# A minibinder against a putative glutathione S-transferase

The binder covered a surface made of loops and short stretches of helix on a putative glutathione S-transferase from Alphaproteobacteria. That surface included a methionine-bearing loop leading into a histidine and an arginine, a patch of methionines and phenylalanine, and a loop near the C-terminus.

Target sequence: MTYTLYAAPGACSRVPMMALEEAGADFDVELVRFMRGAHRAPDFLALNPAGKVPVLVTPDGPLTENVAIATYLAGRHPGLLPDLSDPYEAARITANLAYVSSTLHPIVTRIRMPMFMADGDAAQGSVREKAMEMMRMHATTVDAALGAGPWWYGDDWSVQDAYVYWVWFRITGAGFPGEDYPAWAAHAARMEARASVQRALARDARLQAMLENEGLAVPMR

The starting design was an 87-residue helical minibinder: GDDDAEARRAMYERLAEFHQALTAAMREREERGEEPDDEEDEALFEPDDSELDVLARLMRDPMTLMAMSEQQRKVIFRRLRRGAERR

The two are predicted to dock like this:
Amino acid sequence: MTYTLYAAPGACSRVPMMALEEAGADFDVELVRFMRGAHRAPDFLALNPAGKVPVLVTPDGPLTENVAIATYLAGRHPGLLPDLSDPYEAARITANLAYVSSTLHPIVTRIRMPMFMADGDAAQGSVREKAMEMMRMHATTVDAALGAGPWWYGDDWSVQDAYVYWVWFRITGAGFPGEDYPAWAAHAARMEARASVQRALARDARLQAMLENEGLAVPMR
Amino acid sequence: GDDDAEARRAMYERLAEFHQALTAAMREREERGEEPDDEEDEALFEPDDSELDVLARLMRDPMTLMAMSEQQRKVIFRRLRRGAERR
């Protein structure tokens, strides 16, 4: 079966991209050119009315939201999440993904895009400083969770690791002091050494190169 | 409507052109060891008064903002502030 992943370089679409490569799935990647307004075009809005990436087009229809995409892929491909057959354990696994999506991800955005929350350089600086402080608190929790290693759930890699790694990628690219969190840093290095992750990052780099050739690229980090 | 969609498409084209010009100007200044020059960069993007409303709407689109460089956003917000002050 073939999936189509709608993506943009550096965006959280990396998470399903890593999941698809880990699963050995057949998939195509479609670049969404935000600077050309592609996310607002009628054909894209038919797939995702929110106008955001990722969108995963499956044989069963389109899906949005990283938590939902991860859950769907884990139901079709072994090795992407721990066993989901027990309702309580499935809920705990979902809670961990939701922690990344609802707690960490919004802080990433405040660090990188403080103008979403405030006007003016001084107020934006305050938003960013508070977001950095909040991320330091959560980074202690993430570092502890990864300390027993090598992966979030122990010996077996999961999409939880991909999402936590994407957070690391975006915050350290924006000046977060990752060196203060050695277990998270070691986890990120293990992610970057993993063949499926390397393939996903190579695909994302090709999207970046396409934007560079069109004069539309900005730094991914 | 159609006019609204066409105005948005036209503004995206102008923003892409501005991004390209700005990237080139910043690269040239970096090669000369010079600091950023907000006035020089602002001159690369001169929207007229009829375009300010559509520009302001695009600057509230999170995905559009994420696709811009930091300097591009800075210059555009300065242009919008000046436009609003003129009324």

All structures and outcomes described here were computed predictions, and none was measured. Each design added one mutation to the reference, meaning the best design up to that point, and was compared with it.

## Around the target's M35 loop

The first design changed A to I at position 67, in binder helix 4, where alanine rested against target F34 and M35. Put simply, the mutation was predicted to make the binder stick far less tightly. No reliable bound structure emerged, so there were no new contacts to inspect. A branched side chain probably needed more room than the site offered.

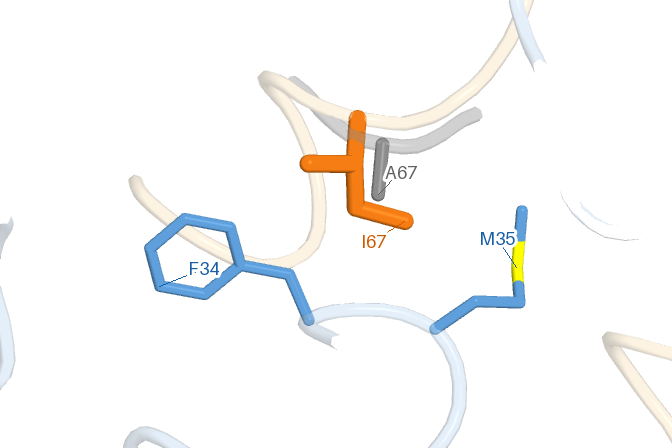
A to I at position 67 beside target F34 and M35, with the old side chain gray, the new one orange and target residues blue. Dashes in these pictures mark polar contacts in a single prediction; a bond that most other predictions lack is treated as absent in the text.

L to W at position 15 replaced a helix 1 leucine that only grazed target M35. Introduced into the binder, it gave a lower predicted affinity. The complex could not be modelled with confidence, which left crowding by the large indole ring as a plausible but unconfirmed cause.

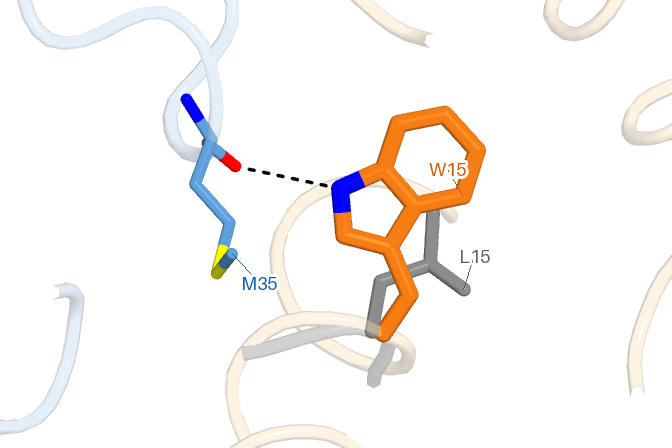
L to W at position 15, with target M35.

Y to W at position 12, also in helix 1, altered a residue lying against target R36, G37 and H39. This variant was predicted to bind far worse, and the starting design remained the reference. Its placement on the target was uncertain. Tryptophan may have been too broad for a space that accommodated tyrosine's single ring.

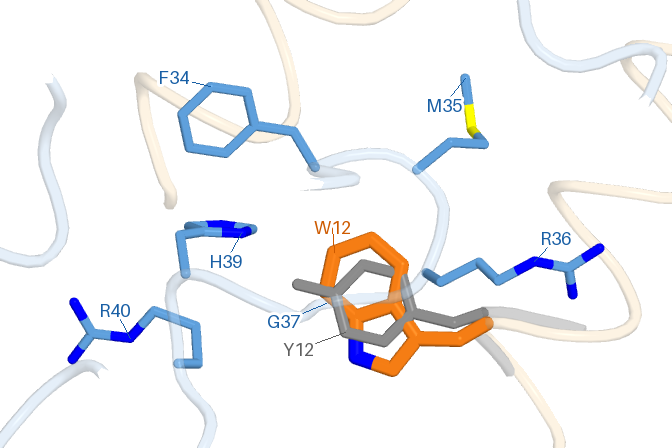
Y to W at position 12, with target M35, R36, G37 and H39.

## Along binder helix 1

R to E at position 9 reversed the charge of a residue with no lasting target contact. Against the reference, the predicted outcome was a gain, and E9 was carried forward. The glutamate made no stable contact either, although binder R8 now leaned on target R40. The contacts did not clearly explain the gain, but less positive charge here may have eased repulsion near the target's arginines.

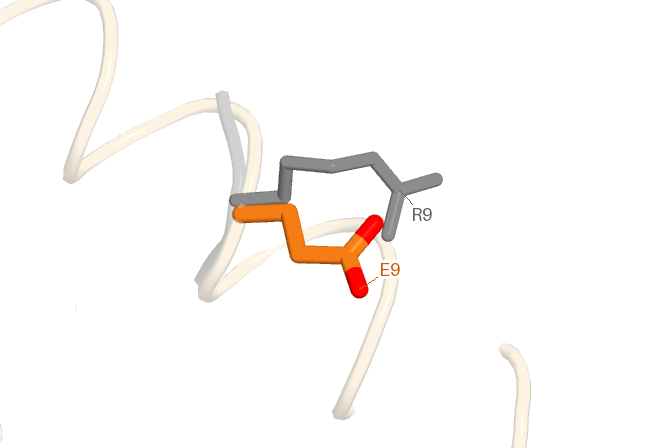
R to E at position 9, with no target residue near enough to draw.

A to Q at position 16 lengthened a side chain that lightly touched target M35, R36 and L216. When the design was assessed against the reference, its predicted binding was judged far worse. Glutamine packed against target L216, and binder L15 against target M35, but binder Y12 and T64 lost their contacts with target H39, as did binder R8 with target R40. The extra bulk probably shifted how the binder sat.

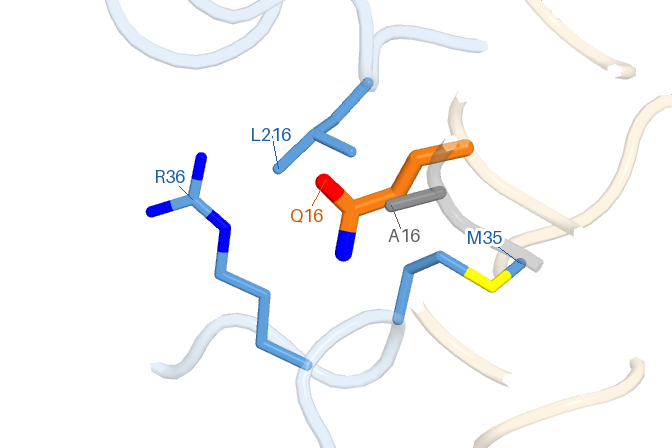
A to Q at position 16, with target M35, R36 and L216.

Y to I at position 12 removed a ring that, in the reference, spanned target M35, R36, G37 and H39. Predicted recognition of the target was poorer. Isoleucine reached only target R36, and although binder E13 gained a salt bridge to that arginine, binder T64 lost its hydrogen bond to target H39. Together with the tryptophan result, this suggested that the loop suited a flat ring of tyrosine's size.

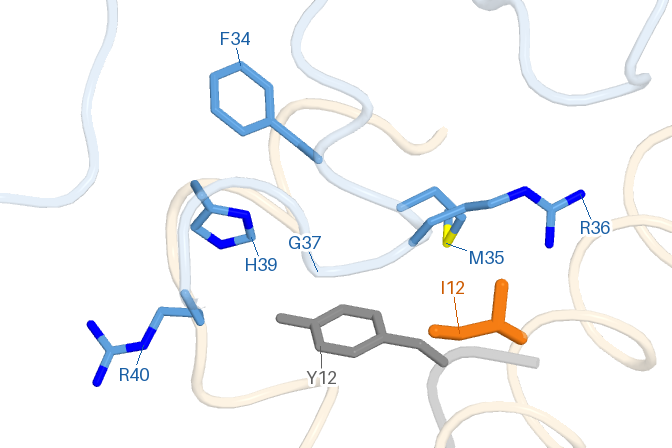
Y to I at position 12, with target M35, R36, G37 and H39.

## Binder helices 4 and 5 and their connecting loop

T to I at position 64 replaced a helix 4 threonine that hydrogen-bonded to target H39. The binder was predicted to stick more tightly, and I64 joined E9 in the reference. Isoleucine packed against target H39, as did binder D61. Binder L15 met target M35 and binder E13 paired with target R36, while a few contacts lapsed, including the hydrogen bond from binder Q20 to the backbone of target E214. Nonpolar packing on the histidine was apparently worth more than the hydroxyl's bond.

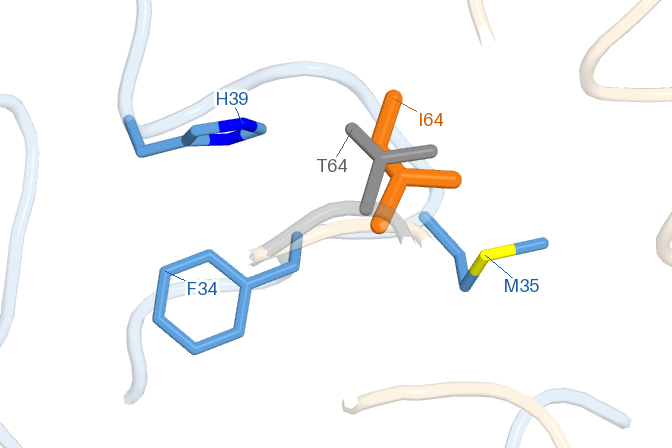
T to I at position 64, with target F34, M35 and H39.

R to Q at position 73 shortened a helix 5 side chain that lay across target M113 and M115. With this mutation, computed affinity was severely compromised. Glutamine only brushed target M115, and binder L15 lost its packing on target M35. Arginine's long hydrocarbon stem and flat tip likely covered the methionines in a way glutamine could not, though the lost charge may also have mattered.

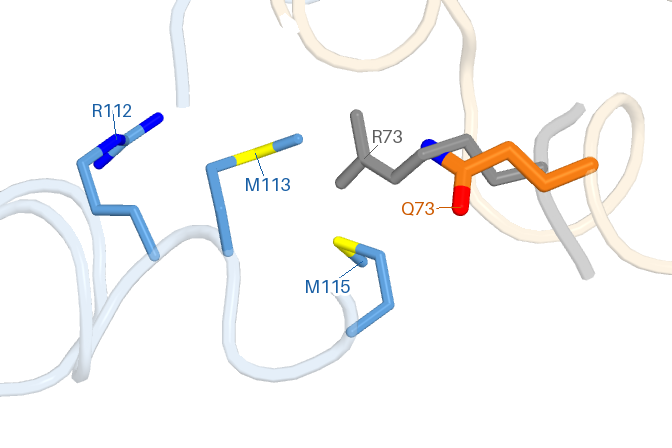
R to Q at position 73, with target R112, M113 and M115.

M to L at position 63, in helix 4, exchanged a residue nestled against target F34, H39 and K52. The variant was expected to bind far worse. Leucine touched the same residues, so the contacts did not account for the drop. Methionine's flexible, unbranched chain may simply have fitted among them more closely.

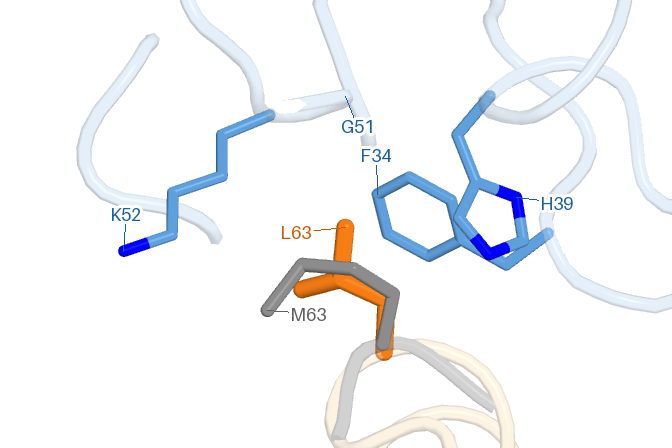
M to L at position 63, with target F34, H39, G51 and K52.

M to S at position 68 trimmed a residue in the connecting loop that rested on target M35. Relative to the reference, the predicted outcome was a wash, and methionine was kept. Serine skimmed target M35 and V218. Binder I64 gained packing on target M35 while binder L15 and A67 lost theirs, which suggested that coverage of this methionine could be redistributed at little cost.

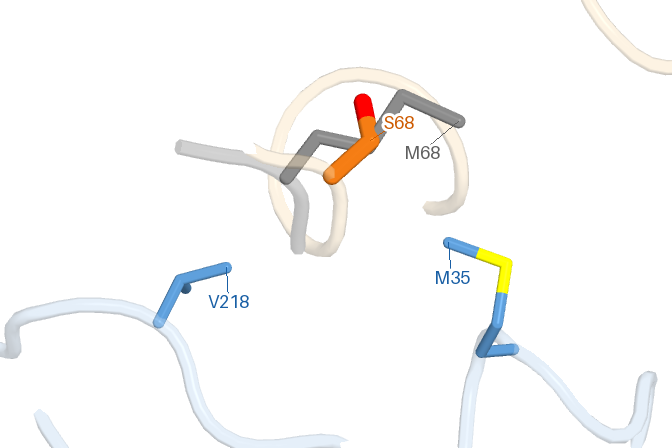
M to S at position 68, with target M35 and V218.

## The target's C-terminal loop

H to D at position 19 replaced a helix 1 histidine that packed against target L216 and A217 and hydrogen-bonded to the latter's backbone. Compared with the reference, its modelled binding was judged far worse. Aspartate made only glancing contact with target G215, L216 and A217, and the hydrogen bond disappeared. A carboxylate, charged and unable to donate hydrogen bonds, was probably a poor partner for the loop's backbone carbonyls.

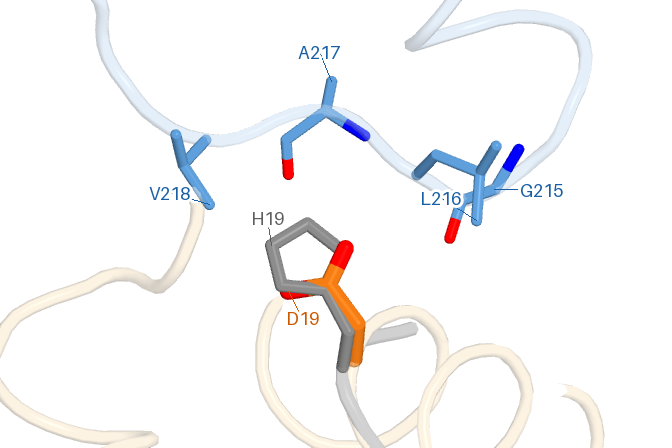
H to D at position 19, with target G215, L216, A217 and V218.

S to Y at position 69 enlarged a binder loop residue that just reached target V218. Predicted recognition was about equal to that of the reference, which stayed unchanged. Tyrosine lay against target V218 and P219, and binder H19 gained a hydrogen bond to the backbone of target G215. These additions brought no evident benefit, perhaps because the ring sat at the rim of the interface.

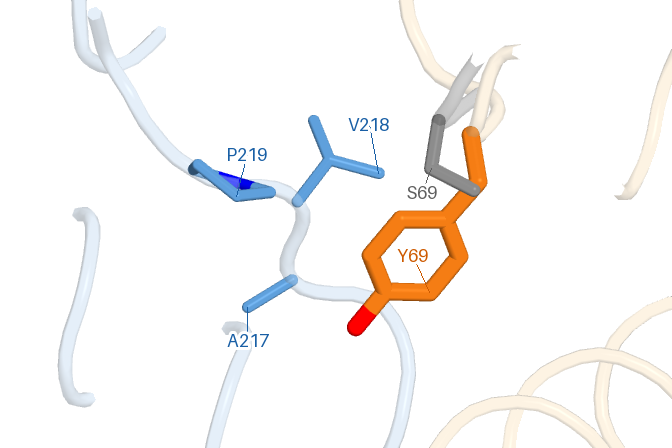
S to Y at position 69, with target A217, V218 and P219.

H to N at position 19 put a neutral amide in place of the histidine that contacted target L216 and A217. In short, the binder was predicted to hold the target more tightly, and N19 entered the reference. Asparagine hydrogen-bonded to the backbone at both target G215 and A217, and binder I64 gained packing on target M35. Since asparagine and aspartate are nearly the same size, their opposite outcomes pointed to the value of a neutral hydrogen-bond donor.

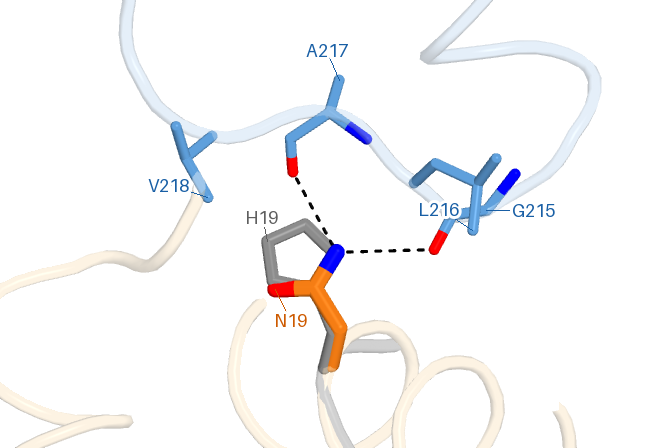
H to N at position 19, with target G215, L216, A217 and V218.

S to T at position 69 added a methyl group to the serine, which in the new reference sat against target V218. Computed affinity was roughly conserved, and serine stayed. Threonine lightly touched target V218, P219 and M220. Binder N19, L22 and T23 gained packing on that stretch, but N19 lost its bond to target A217 and binder I64 left target M35, so gains and losses may have cancelled.

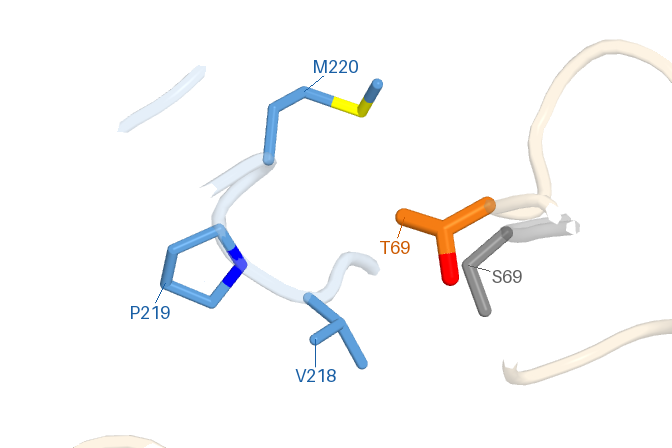
S to T at position 69, with target V218, P219 and M220.

## Beside target R40 and R36

D to E at position 61 extended a binder loop residue that formed a salt bridge with target R40 and both packed against and hydrogen-bonded to target H39. With the reference as the comparison, the predicted outcome was a loss. Glutamate kept both polar interactions but gave up the packing, and binder R8 came close to the like charge of target R40. The shorter aspartate probably held this region more snugly.

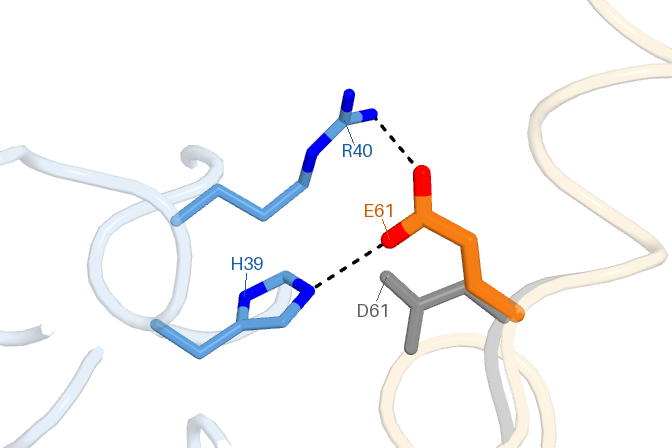
D to E at position 61, with target H39 and R40.

A to L at position 16 replaced the helix 1 alanine, now in light contact with target R36, G215 and L216. Set against the reference, its predicted binding was judged worse. Leucine packed against target G215 and L216, and other contacts formed elsewhere, but binder N19 lost its bond to target A217 and binder I64 its packing on target M35. As with glutamine, a larger residue seemed to displace useful neighboring contacts.

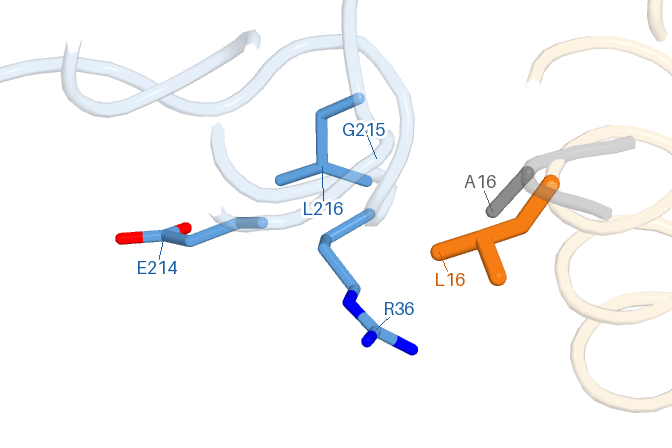
A to L at position 16, with target R36, E214, G215 and L216.

## The interface as a whole

The best design combined R to E at position 9, T to I at position 64 and H to N at position 19. It was predicted to bind far better than the starting design, and its interface was modelled with confidence.

Final sequence: GDDDAEAREAMYERLAEFNQALTAAMREREERGEEPDDEEDEALFEPDDSELDVLARLMRDPMILMAMSEQQRKVIFRRLRRGAERR

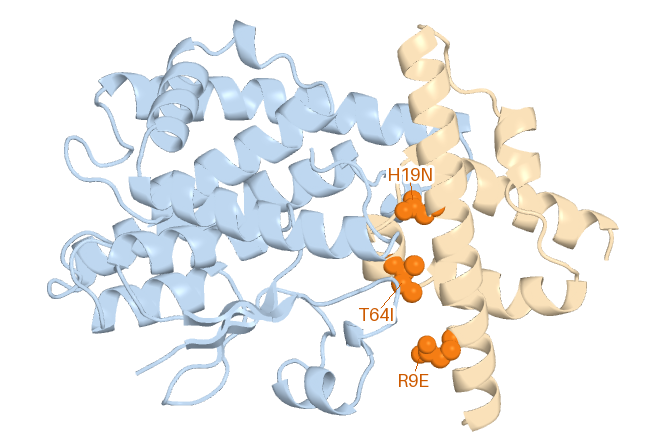
The final complex, with the target pale blue, the binder pale orange and side chains that differ from the start as orange spheres.

Around target F34 to R40, the predictions favored closely fitted binder side chains: tyrosine's single ring at 12, a short acid at 61, flexible methionine at 63 and nonpolar isoleucine at 64. The target's M113 to F116 patch favored the long arginine at binder position 73; binder P62, L65 and M66 also covered it but were never varied. The backbone of the target's C-terminal loop was best matched by a neutral amide at binder position 19. Just outside the contact surface, glutamate was preferred to arginine at position 9.

The predictions argued against added bulk at binder positions 15, 16 and 67, and against a negative charge at 19. Even conservative swaps at 12, 61 and 63 were costly. Positions 68 and 69 tolerated the mutations tried without benefiting from them. Overall, predicted binding to this target appeared to depend more on close fit and suitable backbone hydrogen bonds than on adding contacts with larger side chains.